The target is a winged helix DNA-binding domain-containing protein from Candidatus Lokiarchaeota.

Target sequence: MTTKNSDIKEKMDKIGGIDKIIHSTGRLKIISLLYGIEEADFVFIRGQTGLTWGNLSVQATKLEESGYIKIEKKYKRKKPLTIASLTKEGRLAFEKYRKQMQDVLNQD

Starting binder: QPLFFKIRKGDFRKFFKEFAKIFEKLVKKLAKKGGKKARRAELAELLEILAFLEALDDFMERNQ

All structures and outcomes here come from comparing computed models, and none is measured.

## Mutant 1

Should the binder carry R8→E + F12→G + F19→D, its predicted affinity will hold steady. The binder's F19 gives up target L28, F94 and Y97, and G12 loses target Y35. New salt bridges may compensate: E8 pairs with target R91, which faced a like charge before, and D19 with target R98. The starting binder remains the working design.

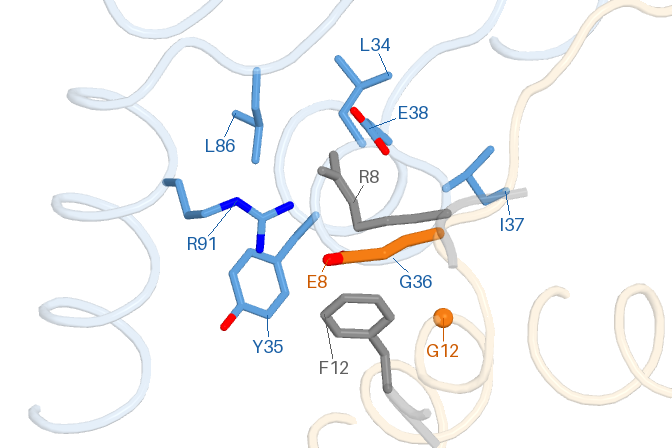
R8→E and F12→G near target Y35, G36 and R91, with old side chains gray, new ones orange and target residues blue. In every panel, a dashed line is a polar contact in that particular model; the text follows the consensus of the predictions, so the two can differ.

## Mutant 2

Predicted binding with R8→Y + I22→D + I49→L worsens sharply. The binder's Y8 loses the arginine's hydrogen bond to the target Y35 backbone, while L49 shifts from target T25 toward K29. D22 gains a salt bridge with target R98 but sets a charge against the nonpolar M101 and L105, a plausible cost.

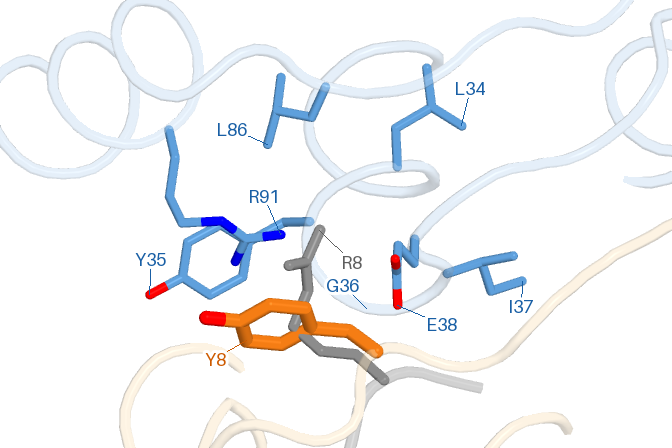
R8→Y near target Y35, G36, E38 and R91.

## Mutant 3

The binder with E48→V + L56→K + M60→I should bind less avidly than the working design. Its V48 cannot keep the salt bridge to target K29, and I60 only grazes target G36. K56 hydrogen-bonds to target Q48, but a lysine may be a poor neighbour for the hydrophobic target L33.

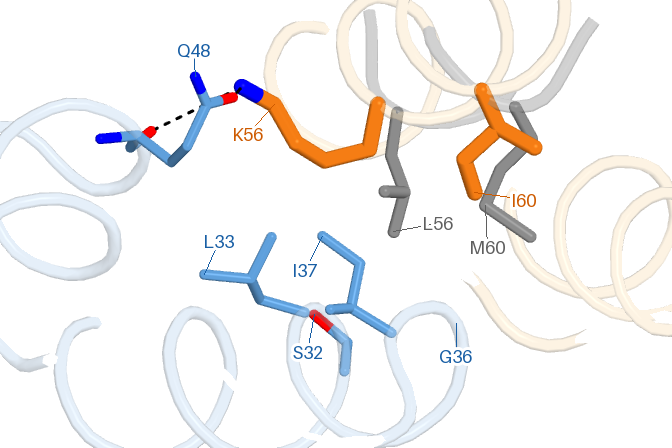
L56→K and M60→I near target L33, G36 and Q48.

## Mutant 4

With L3→F + K6→I + I49→V, affinity is expected to stay level. The binder's F3 still covers target V43 and F44, and V49 still meets target T25 and L28. I6 keeps its strand's hydrogen bonds to target E38 and E39, which run between backbones and need no lysine.

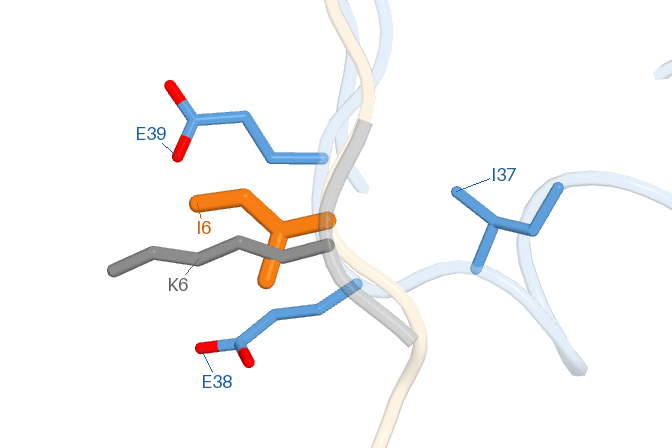
K6→I beside target E38 and E39.

## Mutant 5

Modelled binding with P2→Y + F16→L + L56→I holds. The binder's Y2 reaches target K79 and L81, and I56 keeps target S32 and L33. L16 trades target S32 and G36 for F94 while retaining Y35, so the hydrophobic contacts are mostly rearranged.

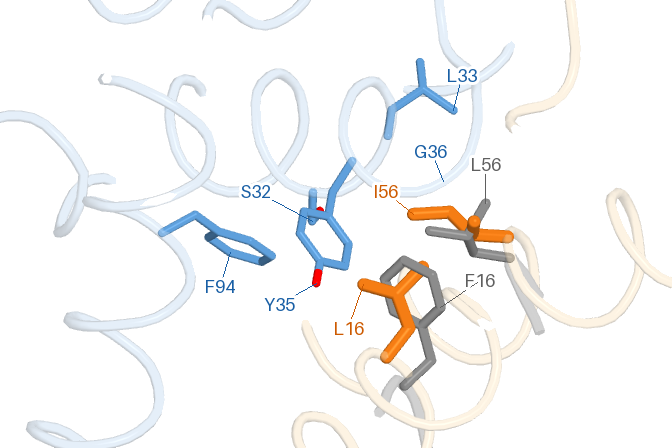
F16→L and L56→I near target S32, L33, Y35 and F94.

## Mutant 6

The binder with I22→V + L26→Y + E45→R should bind less tightly than the working design. Its shorter V22 no longer reaches target L105, and Y26, despite adding target M101 and V104, apparently does not compensate. Binder position 45 only brushes target T25 with either charge.

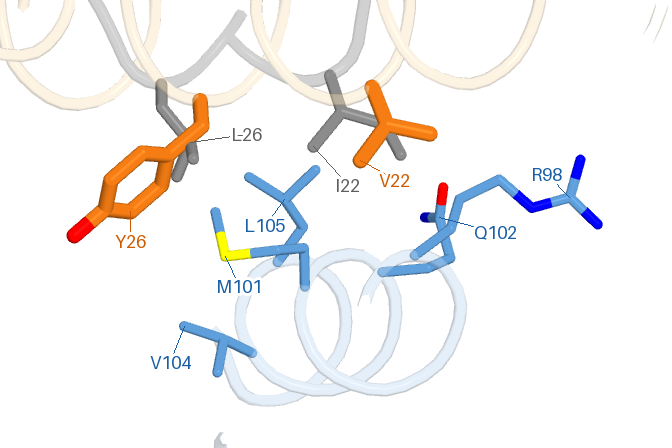
I22→V and L26→Y near target M101, V104 and L105.

## Mutant 7

Should the binder carry K6→Y + E48→W + F59→T, its predicted affinity will fall steeply. No reliable complex emerges, so the new contacts are unknown. The mutations remove the binder's salt bridge to target K29 and its aromatic ring against target I37 and F44, but their effects cannot be separated.

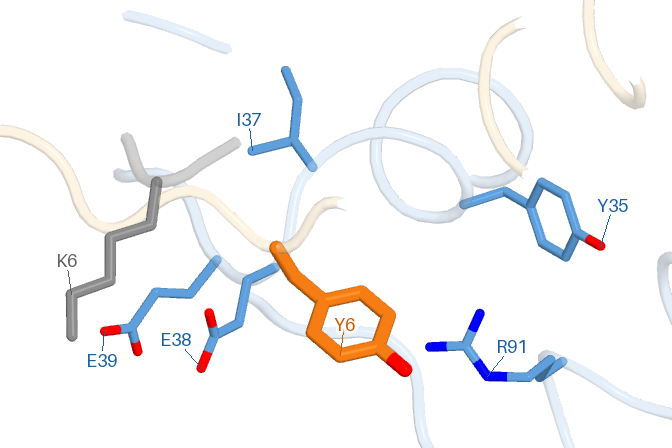
K6→Y, laid onto the working design's pose, near target E38 and E39.

## Mutant 8

Computed binding with F5→Y + F12→H + I22→R worsens. The binder's Y5 and H12 keep their predecessors' partners. R22 hydrogen-bonds to target Q102 and the R98 backbone, yet brings positive charge close to R98 and onto a largely nonpolar patch, which may outweigh those bonds.

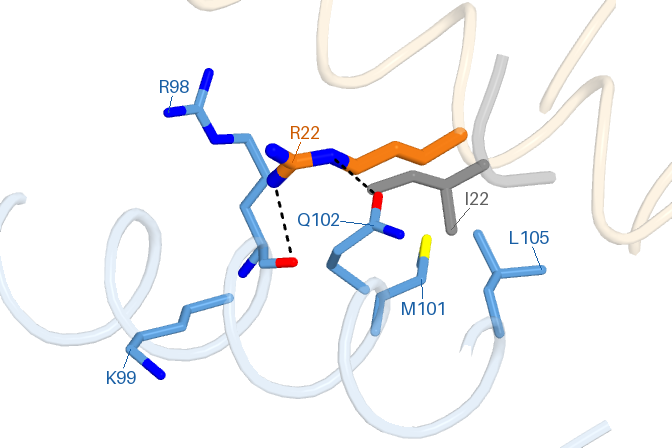
I22→R near target R98, M101, Q102 and L105.

## Mutant 9

The binder with F12→Y + F23→A + E48→Q should bind about as avidly as the working design. Its Y12 stays on target Y35. A23 loses target L28 and M101, although binder F19 picks up M101. Q48 drops the salt bridge to target K29, suggesting that this pair is dispensable.

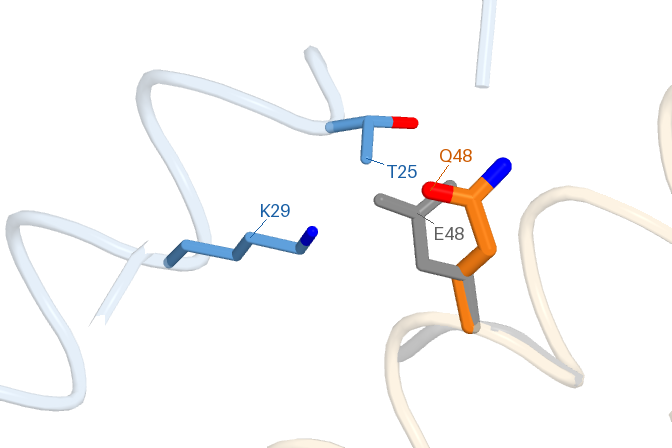
E48→Q near target T25 and K29.

## Mutant 10

Should the binder carry F4→Y + F16→L + M60→I, its predicted affinity will rise. The binder's Y4 keeps its backbone bonds to target D41, adds a hydrogen bond to E39 and reaches K76 and L81. L16 again meets target Y35 and F94, and I60 stays against target G36. Tyrosine's hydroxyl plausibly suits this partly charged surface, though no mutant tests it alone. This becomes the working design.

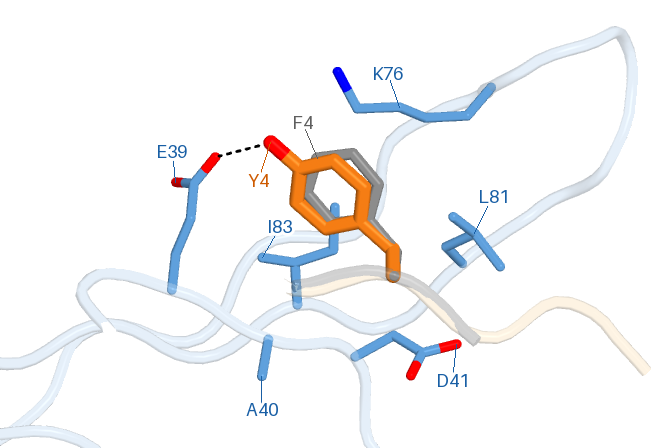
F4→Y among target E39, D41, K76, L81 and I83.

## Mutant 11

Predicted binding with I22→V + I49→L + F59→L worsens. The binder's L49 keeps target L28, but V22 again falls short of target L105 and L59 loses target I37. Backbone hydrogen bonds to target G36 and D41 also lapse, so the cost may be spread around.

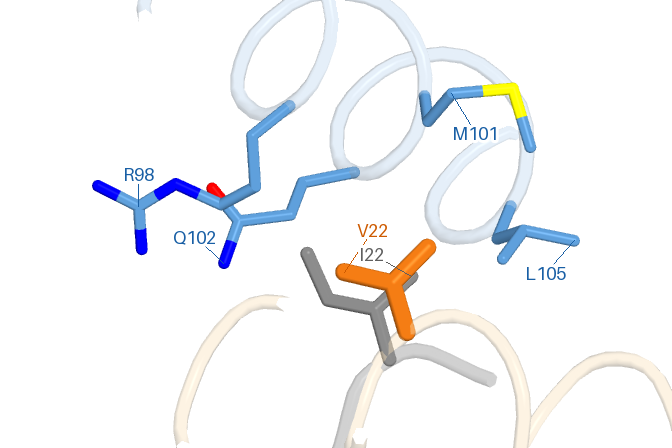
I22→V near target R98, M101, Q102 and L105.

## Mutant 12

The binder with P2→K + K25→P + F52→I should bind far less avidly than the working design, and its placement is too uncertain to read contacts. Proline at binder position 25 may disrupt the first helix, while I52 replaces a ring that spanned target K29, L33, Q48 and T49.

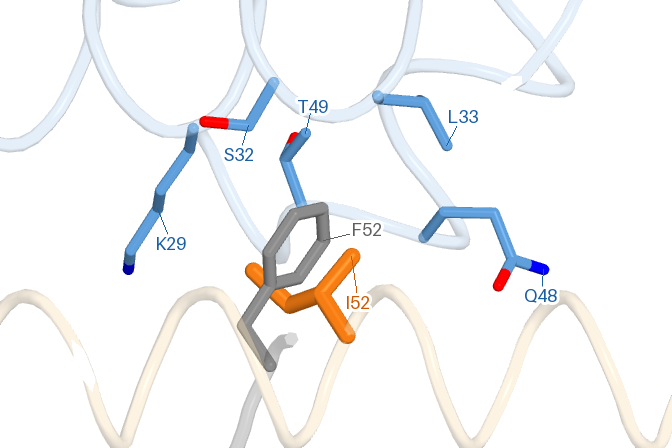
F52→I near target K29, L33, Q48 and T49.

## Mutant 13

With F5→Y + F19→R + K29→R, affinity is expected to drop steeply. The binder's Y5 loses target I37, and R29 stays on target L105 but nears the like-charged K11. R19 abandons target L28, F94 and Y97 and faces R98. Since aspartate was tolerated here in mutant 1, repulsion may matter more than the missing ring.

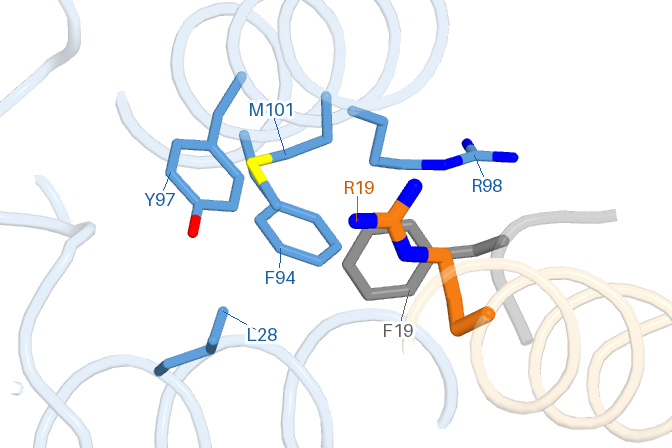
F19→R near target L28, F94, Y97 and R98.

## Mutant 14

Modelled binding with F5→M + I7→L + F59→L holds. The binder's M5 keeps target I37, A40 and F44, and L7 keeps I37. L59 trades target I37 for Q48 while retaining F44. Nonpolar side chains other than rings seem adequate on this patch.

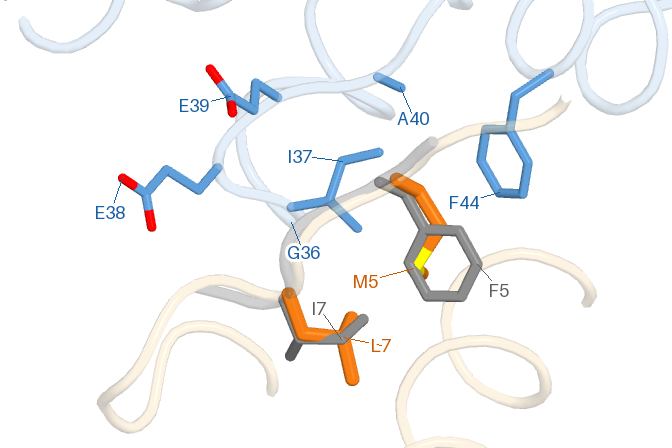
F5→M and I7→L near target I37, A40 and F44.

## Mutant 15

The binder with L3→A + I7→L + F12→A should bind more avidly than the working design. Its A3 still touches target V43 and F44, L7 loosens from target I37, and A12 moves from target G36 to Y35. Binder Y4 gains target A40, and R8 swaps a hydrogen bond with target G36 for one with the L34 backbone. Smaller side chains may allow closer seating, but the contacts do not clearly explain the gain. This becomes the working design.

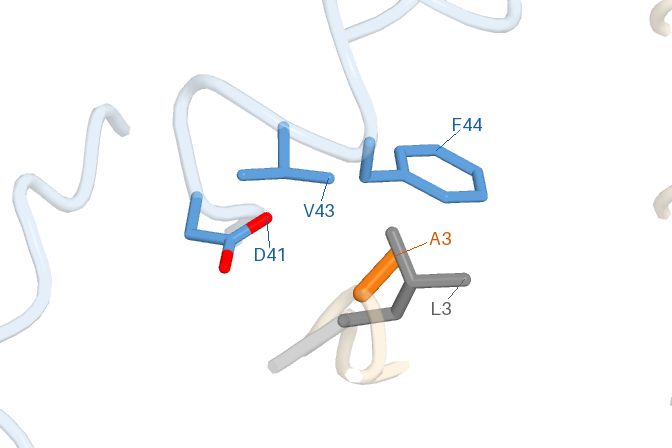
L3→A beside target V43 and F44.

## Mutant 16

Should the binder carry P2→N + F5→W + R39→A, its predicted affinity will hardly change. The binder's W5 meets the same target I37, A40 and F44, so this site apparently accepts a larger ring. Binder position 2 only skims the target, and position 39 makes no lasting contact.

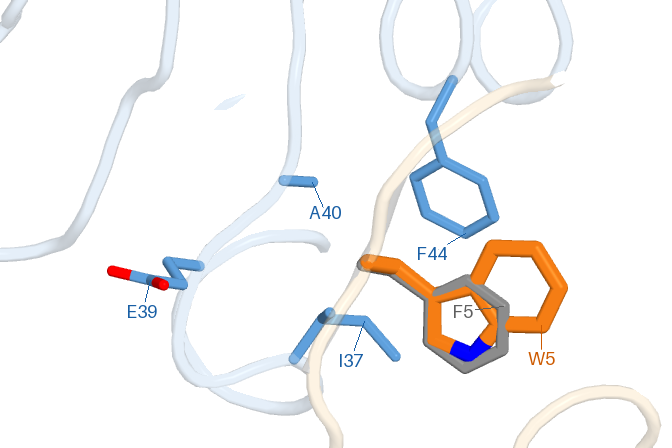
F5→W near target I37, A40 and F44.

## Mutant 17

Computed binding with A3→I + R8→V + F52→T worsens. The binder's I3 exchanges target F44 for L81, and V8 loses the hydrogen bonds to the target L34 and Y35 backbone. T52 keeps only target K29, leaving L33, Q48 and T49, probably because it is too small to span them.

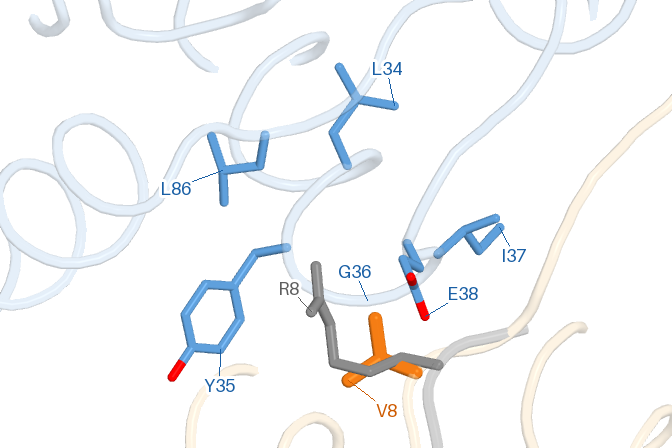
R8→V near target L34, Y35, G36 and E38.

## Mutant 18

The binder with K6→I + A12→H + F59→S should bind less well than the working design. Its I6 preserves the strand pairing, and H12 touches target Y35 and G36. S59 hydrogen-bonds to target Q48 but leaves I37 and F44, a likely cost. Binder R8 also loses its bonds to target L34 and Y35.

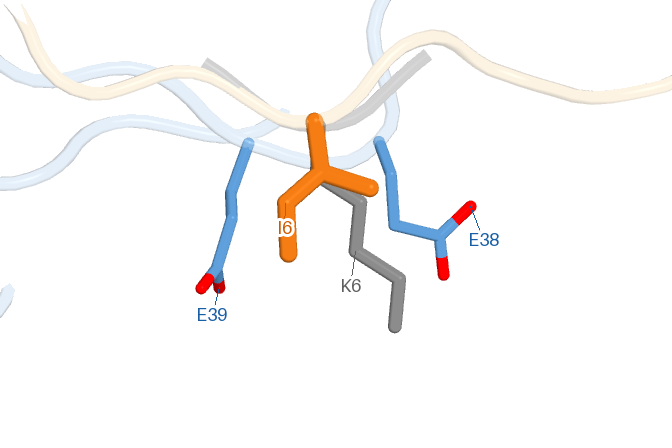
K6→I beside target E38 and E39.

## Mutant 19

With Q1→R + E45→R + E48→K, affinity is expected to hold steady. The binder's R1 and R45 remain at the fringe. K48 loses the salt bridge to target K29 and has no stable partner, again suggesting that the pair contributes little.

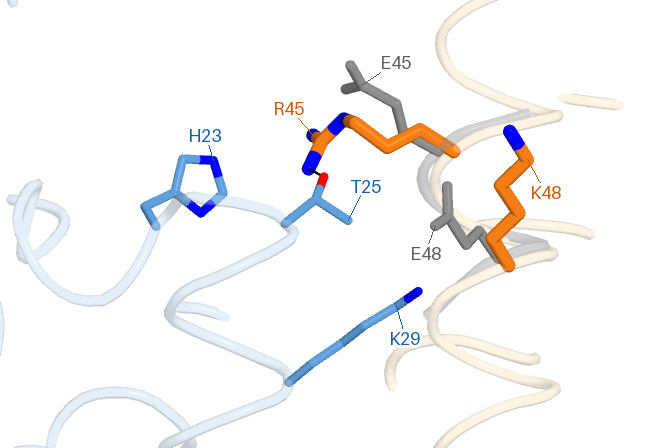
E45→R and E48→K near target H23, T25 and K29.

## The resulting design

The best design overall is mutant 15, which carries L3→A + F4→Y + I7→L + F12→A + F16→L + M60→I. It is predicted, with a confidently modelled interface, to bind better than the starting binder.

Final binder: QPAYFKLRKGDARKFLKEFAKIFEKLVKKLAKKGGKKARRAELAELLEILAFLEALDDFIERNQ

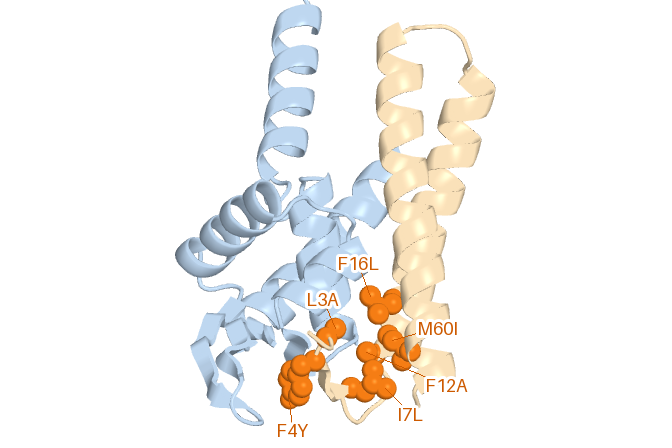
The whole final complex, with the target pale blue, the binder pale orange and side chains that differ from the start as orange spheres.

The predictions favor a binder strand paired with target E38, E39 and D41, with tyrosine at binder position 4 and a sizeable nonpolar residue at 5. Alanine suffices at binder positions 3 and 12.

On the binder's helices, they favor isoleucine at 22 against target M101 and L105, phenylalanine at 52 across target K29, L33, Q48 and T49, and hydrophobic residues at 56 and 59 for target L33 and F44. The salt bridge from binder position 48 appears optional.

They disfavor positive charge at binder positions 19 and 22 near target R98, shorter or charged residues at 22, small polar residues at 52 and 59, and proline within the first helix. Because every mutant combines mutations, each of these preferences is an inference.